Covering a greasy helical patch with a charged edge: substitutions in a small binder for DNA distortion polypeptide 3

How does a small protein hold a surface that is mostly greasy but edged with charge? The target is DNA distortion polypeptide 3 from Gammaproteobacteria, possibly one domain of it. Its site offers Ile19, Leu103, Leu107, Leu108, Met113, Pro114 and Phe116, which favor nonpolar partners. Among them sit polar Asn23 and Ser104 and acidic Glu110 and Asp117, which can reward hydrogen bonds or positive charge. The binder is a 64-residue minibinder that meets this site with two helices.

Structures and binding effects here are all a model's computed estimates; nothing has been measured.

Target sequence: MKYLVKEFINEKYSKAVNILKDNLKEHYHVFYGVRLSEILFPTSEYGTDAFFKEFELINSVILPLVIFDFIDRKPIMVIGFEEVPGIDSLIDSGMEVVFLDGLSDLLLVEKLMPLFD
Starting binder sequence: MSLEEWIERRAALFESFLEQIIKILRDEGSSDEDIRKALKEFFKRFKKYFRKKLKEALRFFRRR

Predicted complex (target, then binder):
């Protein structure tokens, strides 16, 4: 046997995905474990040192929860239960970033309410 | 959609979230006191949200 299946997601995040999936409006979808370089791209000229430095930074980061708007086919929000990696890059790009303490906070926080209603 | 239907949908949302919050906290072993505190906060936040949306909805329906 050459490969083993890993536990990709912990219990808290798996429960969070289920809660979000059950309550998000039809055109919002939640993803877990999206690499930051999948949703951001450097604005520096391709092939320059600045470009490669910027790309290496975002390529080293894996995000917790990301809400996508499937009408626009773009990410709109990043949610985490701990400090969100790459937060400076996310804020610079205009992304909403939400830090929550517990699972019930998913249903209590004002910023998320419009995504459910 | 009528104003009555609009209100009923928000009431259903409130009931659904109330039930889910209680279940989440009980599954985590939260005390009855902590659950009461969370529900009090939920009621306050949902009431504020509902009042805002109701005001917007009443302006919409009255203009028509």

In the start, helix 1 of the binder supplies Arg10, Leu13, Phe17, Gln20, Ile21, Ile24 and Leu25, and helix 2 supplies Phe42, Arg45, Phe46 and Tyr49. Each mutant below is compared with the parent sequence, the best design so far, and replaces it only if its predicted binding is stronger.

Problem: What happens with F17G + I24R? In the parent sequence, Phe17 packs against target Asn23, Leu107, Met113 and Phe116, while Ile24 covers Ile19, Leu103 and Ser104.

Solution: Predicted binding is much weaker. The model no longer places this mutant confidently, so its new contacts cannot be read. A likely reason is that glycine removes a large nonpolar surface while arginine brings charge to a largely greasy pocket; the two effects cannot be separated.

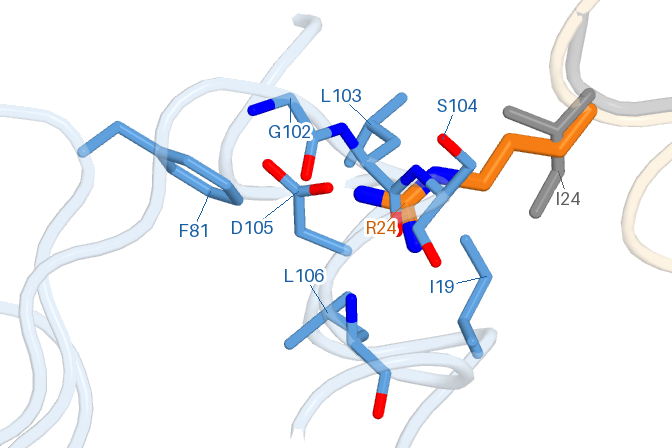
Close-up of I24R laid onto the parent's pose, with the old side chain gray, the new one orange and target residues, including Ile19, Leu103 and Ser104, blue. These views use one predicted model apiece and draw its polar contacts as dashes; a bond that most other predictions lack is treated as absent in the text.

Problem: Can the binder accept L13H + F42L? Leu13 rests on target Asp117, and Phe42 on target Leu108.

Solution: The modelled interface deteriorates badly, again without a reliable placement. Histidine is more polar than leucine, and leucine is smaller than phenylalanine, so lost nonpolar cover is a plausible cause. Which substitution matters more is unknown.

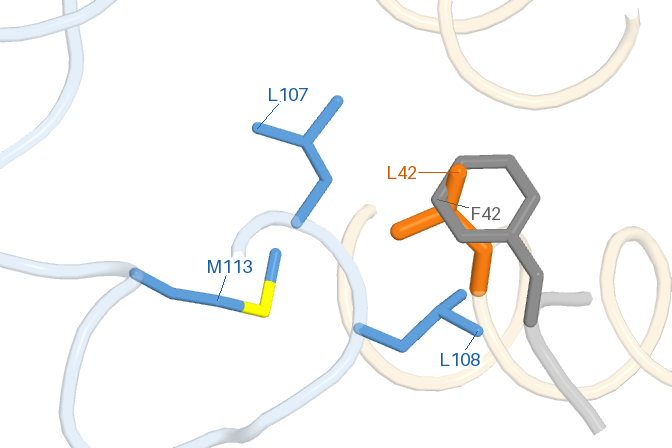
Close-up of F42L with target Leu107, Leu108 and Met113.

Problem: What do F17Y + Y49H do? Phe17 has the broad nonpolar contacts described above. Tyr49 packs on target Met113 and Asp117 and hydrogen-bonds to Asp117.

Solution: This mutant is predicted to impair binding severely. Tyr17 keeps only Phe116, and His49 keeps only Met113. The added hydroxyl at position 17 may sit poorly among nonpolar neighbors, but the loss of Asp117 contacts at position 49 could also contribute.

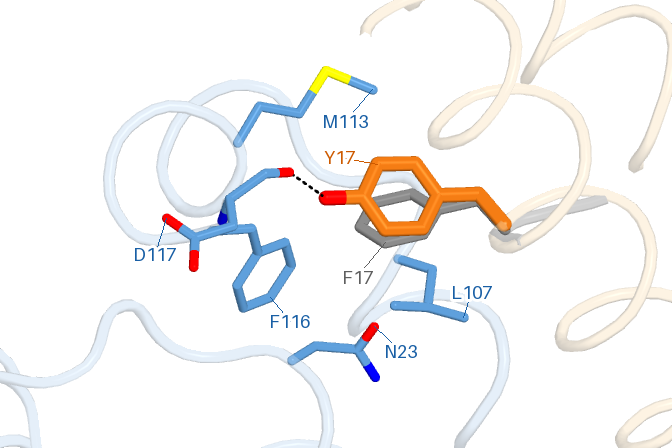
Close-up of F17Y with target Asn23, Leu107, Met113, Phe116 and Asp117.

Problem: How does the site respond to I21S + F42L? Ile21 packs against target Leu107 and Leu108, and Phe42 also covers Leu108.

Solution: Predicted affinity is far lower, and no dependable set of contacts emerges. Both substitutions reduce nonpolar surface facing the same leucines, and serine adds polarity as well. That fits the result, though the pair leaves the blame shared.

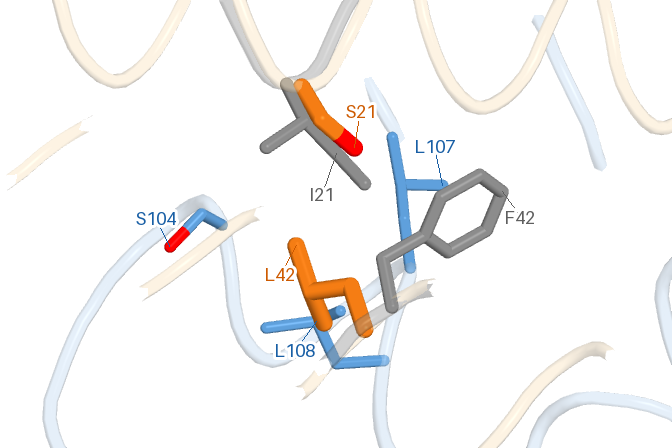
Close-up of I21S and F42L laid onto the parent's pose, with target Ser104, Leu107 and Leu108.

Problem: Does more aromatic surface, or an added hydroxyl, suit the site? The mutant is L25F + F42Y. Leu25 touches target Ser104; Phe42 touches target Leu108.

Solution: Predicted binding is much weaker, even though Phe25 adds Leu108 and Tyr42 adds Met113. Elsewhere, Arg10 exchanges its salt bridge with Asp117 for a hydrogen bond to that residue's backbone, Tyr49 loses Asp117, and binder Lys53 comes near target Lys25. Weakened charge pairing and like-charge repulsion may outweigh the extra packing.

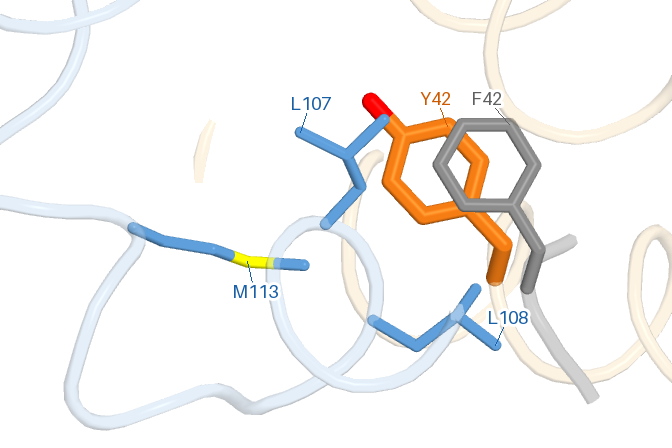
Close-up of F42Y with target Leu107, Leu108 and Met113.

Problem: What if L25F is paired with F46T instead? Leu25 still starts on target Ser104, while Phe46 packs against target Met113.

Solution: The modelled interface is plainly worse. Phe25 remains on Ser104, but Thr46 makes only slight contact with Met113. Arg45 now packs on Leu108. Loss of nonpolar surface at position 46 is a reasonable explanation, although L25F is not cleared by this pairing.

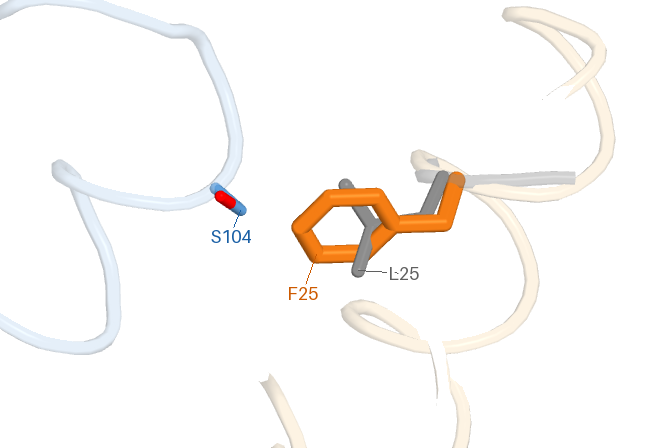
Close-up of L25F with target Ser104.

Problem: Is the long, charged side chain at position 45 useful? The mutant is R45A + R63K. Arg45 hydrogen-bonds to the backbone of target Leu108; Arg63, in a loop, has no steady target contact.

Solution: Predicted binding is stronger, so both substitutions enter the parent sequence. Ala45 lies only lightly against Leu108, Glu110 and Met113, Phe42 gains Met113, and Lys63 still touches nothing steadily. Removing a bulky charge beside nonpolar residues may help, but the contacts do not fully explain a gain that costs a hydrogen bond.

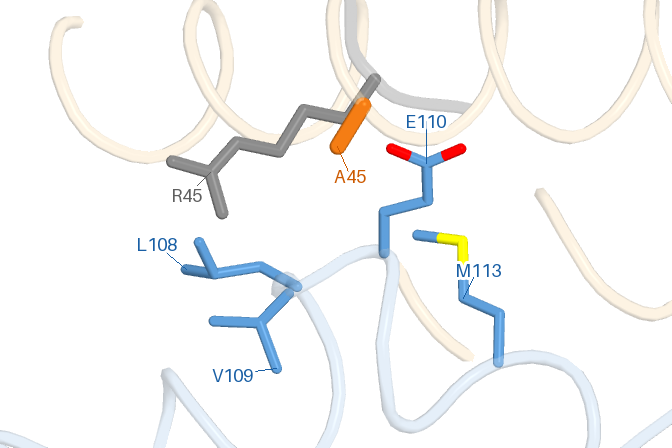
Close-up of R45A with target Leu108, Val109, Glu110 and Met113.

Problem: How do I24V + A45L change the new parent? Ile24 packs on target Ile19, Leu103 and Ser104. Ala45 has its light contacts with Leu108, Glu110 and Met113.

Solution: Predicted affinity drops sharply. Val24 loses Ile19, while Leu45 packs more fully on its three neighbors. Glu28 gains a hydrogen bond to the backbone of Leu103, but Arg10 loses its salt bridge with Asp117, Gln20 loses Leu107, and Lys53 again nears target Lys25. Valine's smaller side chain may leave Ile19 uncovered, with the charge changes adding to the cost.

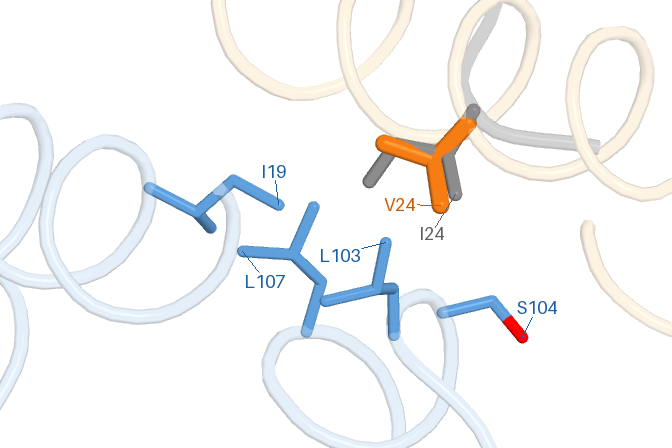
Close-up of I24V with target Ile19, Leu103, Ser104 and Leu107.

Problem: What if the charge at position 10 is reversed? The mutant is R10D + A38M. Arg10 packs on and forms a salt bridge with target Asp117, and Ala38 lies lightly by target Leu108.

Solution: It is predicted to impair binding severely, and the model finds no trustworthy arrangement. An aspartate facing another aspartate should repel it, which offers a simple reason. The contribution of A38M remains untested.

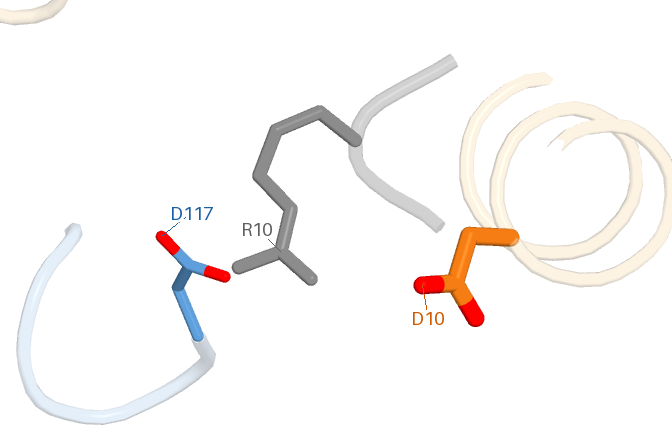
Close-up of R10D laid onto the parent's pose, with target Asp117.

Problem: Can a much smaller residue serve at position 24? I24A + E41K alters Ile24, with its contacts to target Ile19, Leu103 and Ser104, and Glu41, which lies only lightly by Leu108.

Solution: The modelled interface deteriorates greatly, with its new contacts left unresolved. Alanine offers much less nonpolar surface than isoleucine, a likely source of trouble, but E41K also reverses a charge and may share responsibility.

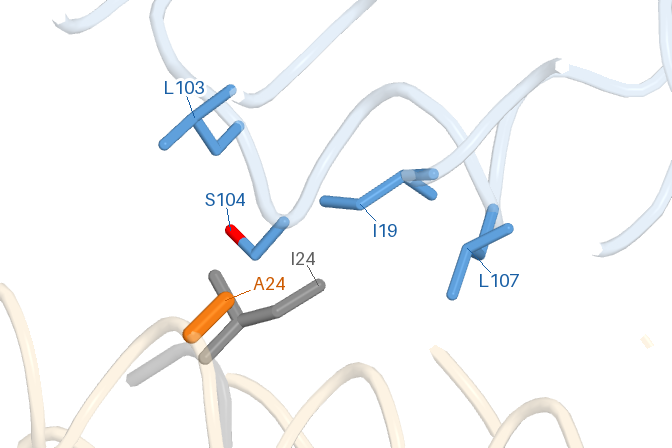
Close-up of I24A with target Ile19, Leu103, Ser104 and Leu107.

Problem: Do charged side chains work at positions 13 and 46? In L13K + F46E, the outgoing Leu13 packs on target Asp117 and the outgoing Phe46 on target Met113.

Solution: Predicted binding is weaker, by a plain margin. Lys13 hydrogen-bonds to the backbone of Phe116, and Lys53 gains a salt bridge with Asp117, yet Glu46 scarcely meets Met113 and Arg10 no longer packs on Asp117. The polar gains probably do not repay the nonpolar cover lost.

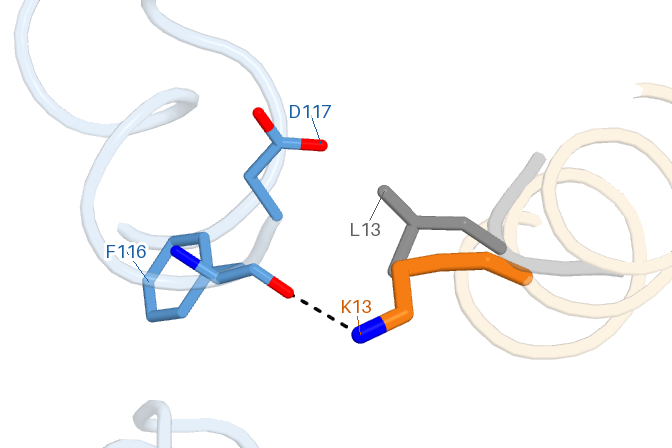
Close-up of L13K with target Phe116 and Asp117.

Problem: What follows from L13N + F17Y? Leu13 packs on target Asp117. In this parent, Phe17 packs on target Asn23, Leu107 and Phe116.

Solution: Predicted affinity is far lower. Asn13 hydrogen-bonds to the backbone of Asp117, but Tyr17 has only slight contact with Asn23, Leu107, Phe116 and Asp117. Arg10 stops packing on Asp117, and Tyr49 loses that residue entirely. More polarity in a greasy area is a likely cost, shared between two substitutions.

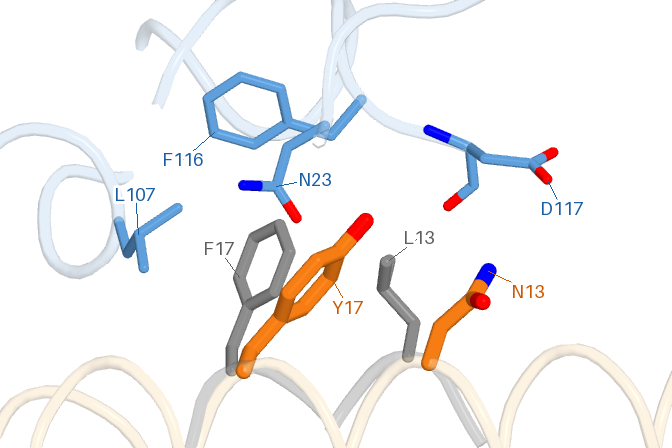
Close-up of F17Y and L13N with target Asn23, Leu107, Phe116 and Asp117.

Problem: Must position 17 be aromatic? The mutant is F17M + L25K. Phe17 covers target Asn23, Leu107 and Phe116; Leu25 packs on target Ser104.

Solution: Predicted binding is essentially unchanged, so neither substitution is carried forward. Met17 packs on Leu107, Met113 and Phe116, and Lys25 stays on Ser104. Methionine may work because it remains large and nonpolar, though opposing effects within the pair could be hidden.

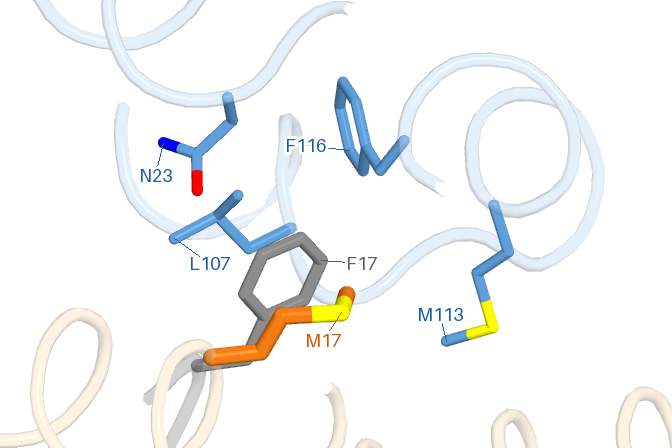
Close-up of F17M with target Asn23, Leu107, Met113 and Phe116.

Problem: How does A45L + Y49H compare? Ala45 makes light contacts with target Leu108, Glu110 and Met113. Tyr49 packs on target Met113, Pro114 and Asp117 and hydrogen-bonds to Asp117.

Solution: The modelled interface is about level with the parent sequence, which stays in place. Leu45 packs on Leu108, Val109, Glu110 and Met113. His49 gives up Pro114 but keeps Met113 and both Asp117 interactions. Phe17 gains Met113 as Phe42 and Phe46 lose it, so gains and losses may roughly cancel.

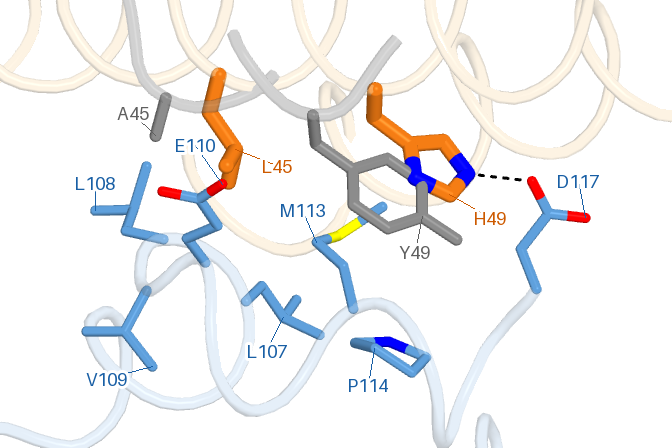
Close-up of Y49H and A45L with target residues including Leu108, Glu110, Met113 and Asp117.

Problem: Does position 49 need its hydroxyl? E28N + Y49F removes it from Tyr49, which has the contacts just described, and replaces Glu28, which lies lightly by target Leu103.

Solution: This mutant is predicted to bind much more weakly, with no reliable view of its contacts. Losing the Asp117 hydrogen bond is one possible cause; losing the negative charge at position 28 is another. This pair cannot decide between them.

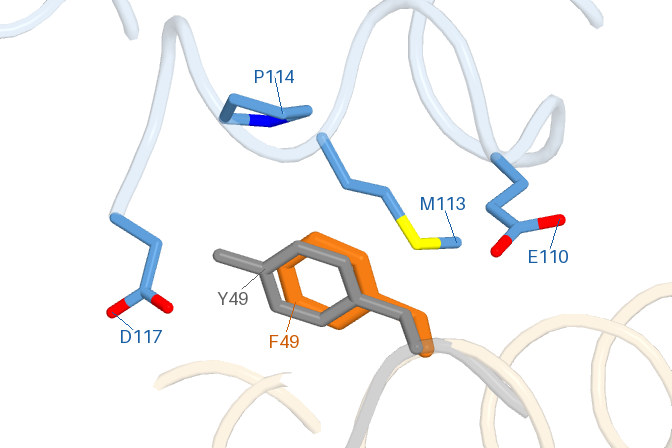
Close-up of Y49F laid onto the parent's pose, with target Glu110, Met113, Pro114 and Asp117.

Problem: Will position 42 take a positive charge? In E28D + F42R, Glu28 begins lightly placed by target Leu103, and Phe42 packs on target Leu108 and Met113.

Solution: Predicted affinity falls steeply, and the model cannot settle on an interface. Arginine puts charge where a nonpolar ring covered nonpolar residues, a plausible reason for the loss. E28D keeps the charge but shortens the side chain, and its share is unknown.

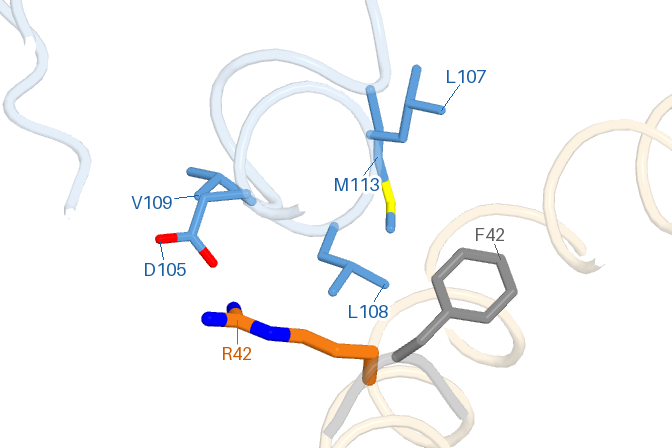
Close-up of F42R with target residues including Leu107, Leu108 and Met113.

Problem: What happens when Y49F is paired with F17L? Phe17 packs on target Asn23, Leu107 and Phe116, while Tyr49 packs on Met113, Pro114 and Asp117 and hydrogen-bonds to Asp117.

Solution: The modelled interface improves, and both substitutions join the parent sequence. Leu17 retains Leu107 and Phe116, and Phe49 retains all three packing partners without the hydrogen bond. Leu13 gains Phe116 and Ala45 gains Glu110, though Arg10 no longer packs on Asp117. Keeping nonpolar surface at both positions may suffice; the pair does not show which substitution helps.

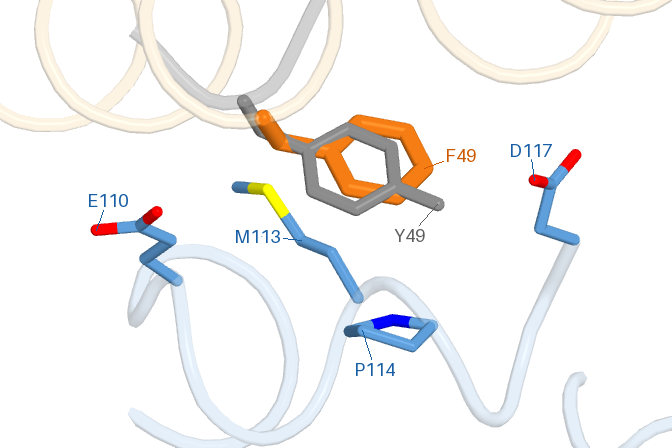
Close-up of Y49F with target Glu110, Met113, Pro114 and Asp117.

Problem: Are close chemical relatives interchangeable at the charged edge? The mutant is R10K + L13M. Arg10 forms a salt bridge with target Asp117, and Leu13 packs on target Phe116 and Asp117.

Solution: Predicted binding barely differs, and the parent sequence is retained. Lys10 has no steady target contact, while Met13 packs on Met113 and Phe116. The added nonpolar contact may offset the lost salt bridge.

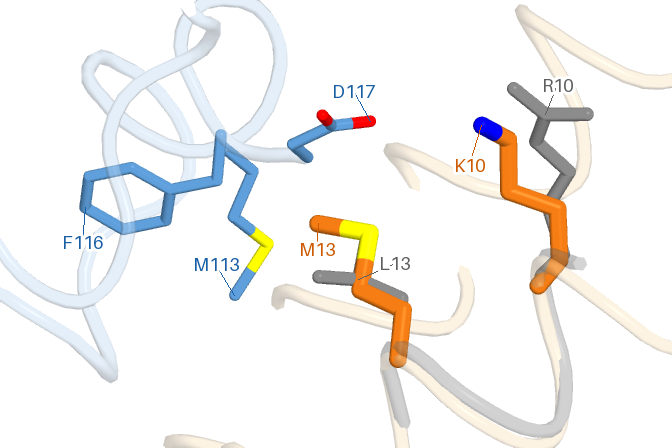
Close-up of L13M and R10K with target Met113, Phe116 and Asp117.

The best design overall therefore carries F17L, R45A, Y49F and R63K relative to the start, and its predicted binding is stronger.

Final binder sequence: MSLEEWIERRAALFESLLEQIIKILRDEGSSDEDIRKALKEFFKAFKKFFRKKLKEALRFFRKR

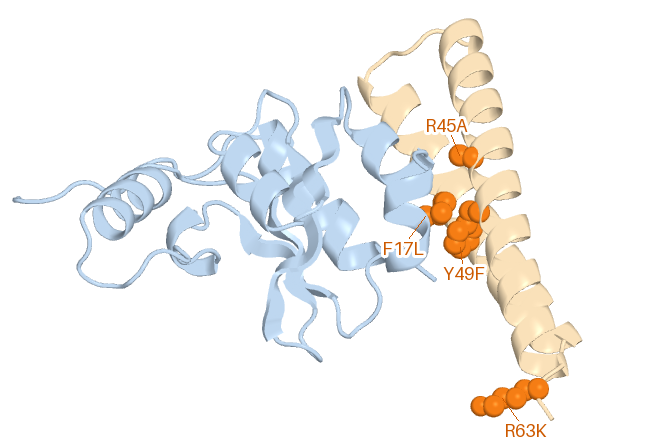
The whole final complex, with the target pale blue, the binder pale orange and the side chains that differ from the start shown as orange spheres.

What does this target want from a binder? The predictions favor a nonpolar core on helix 1. Ile24 appears best kept: valine, alanine and arginine all accompany large predicted losses, though always with a partner. Ile21 covers Leu107 and Leu108, and its one replacement, serine, fares badly in a pair. Position 17 seems to need a sizeable nonpolar side chain, with leucine or methionine acceptable and tyrosine or glycine best avoided. Leucine or methionine also suits position 13 better than the polar replacements tried.

On helix 2, Phe42 and Phe46 are worth keeping over Leu108 and Met113, since no replacement at either improves the prediction. Position 45 favors small alanine over arginine, while leucine gives mixed results. Phenylalanine at 49 can work without a hydrogen bond, but its partner matters.

At the acidic edge, positive charge near Asp117 and Glu110 is sensible: the final model has salt bridges from Arg10 and Lys53 to Asp117 and from Lys48 to Glu110. The Arg10 bridge seems replaceable, but negative charge there is best avoided. Since the substitutions were tested in pairs, these remain leanings rather than rules.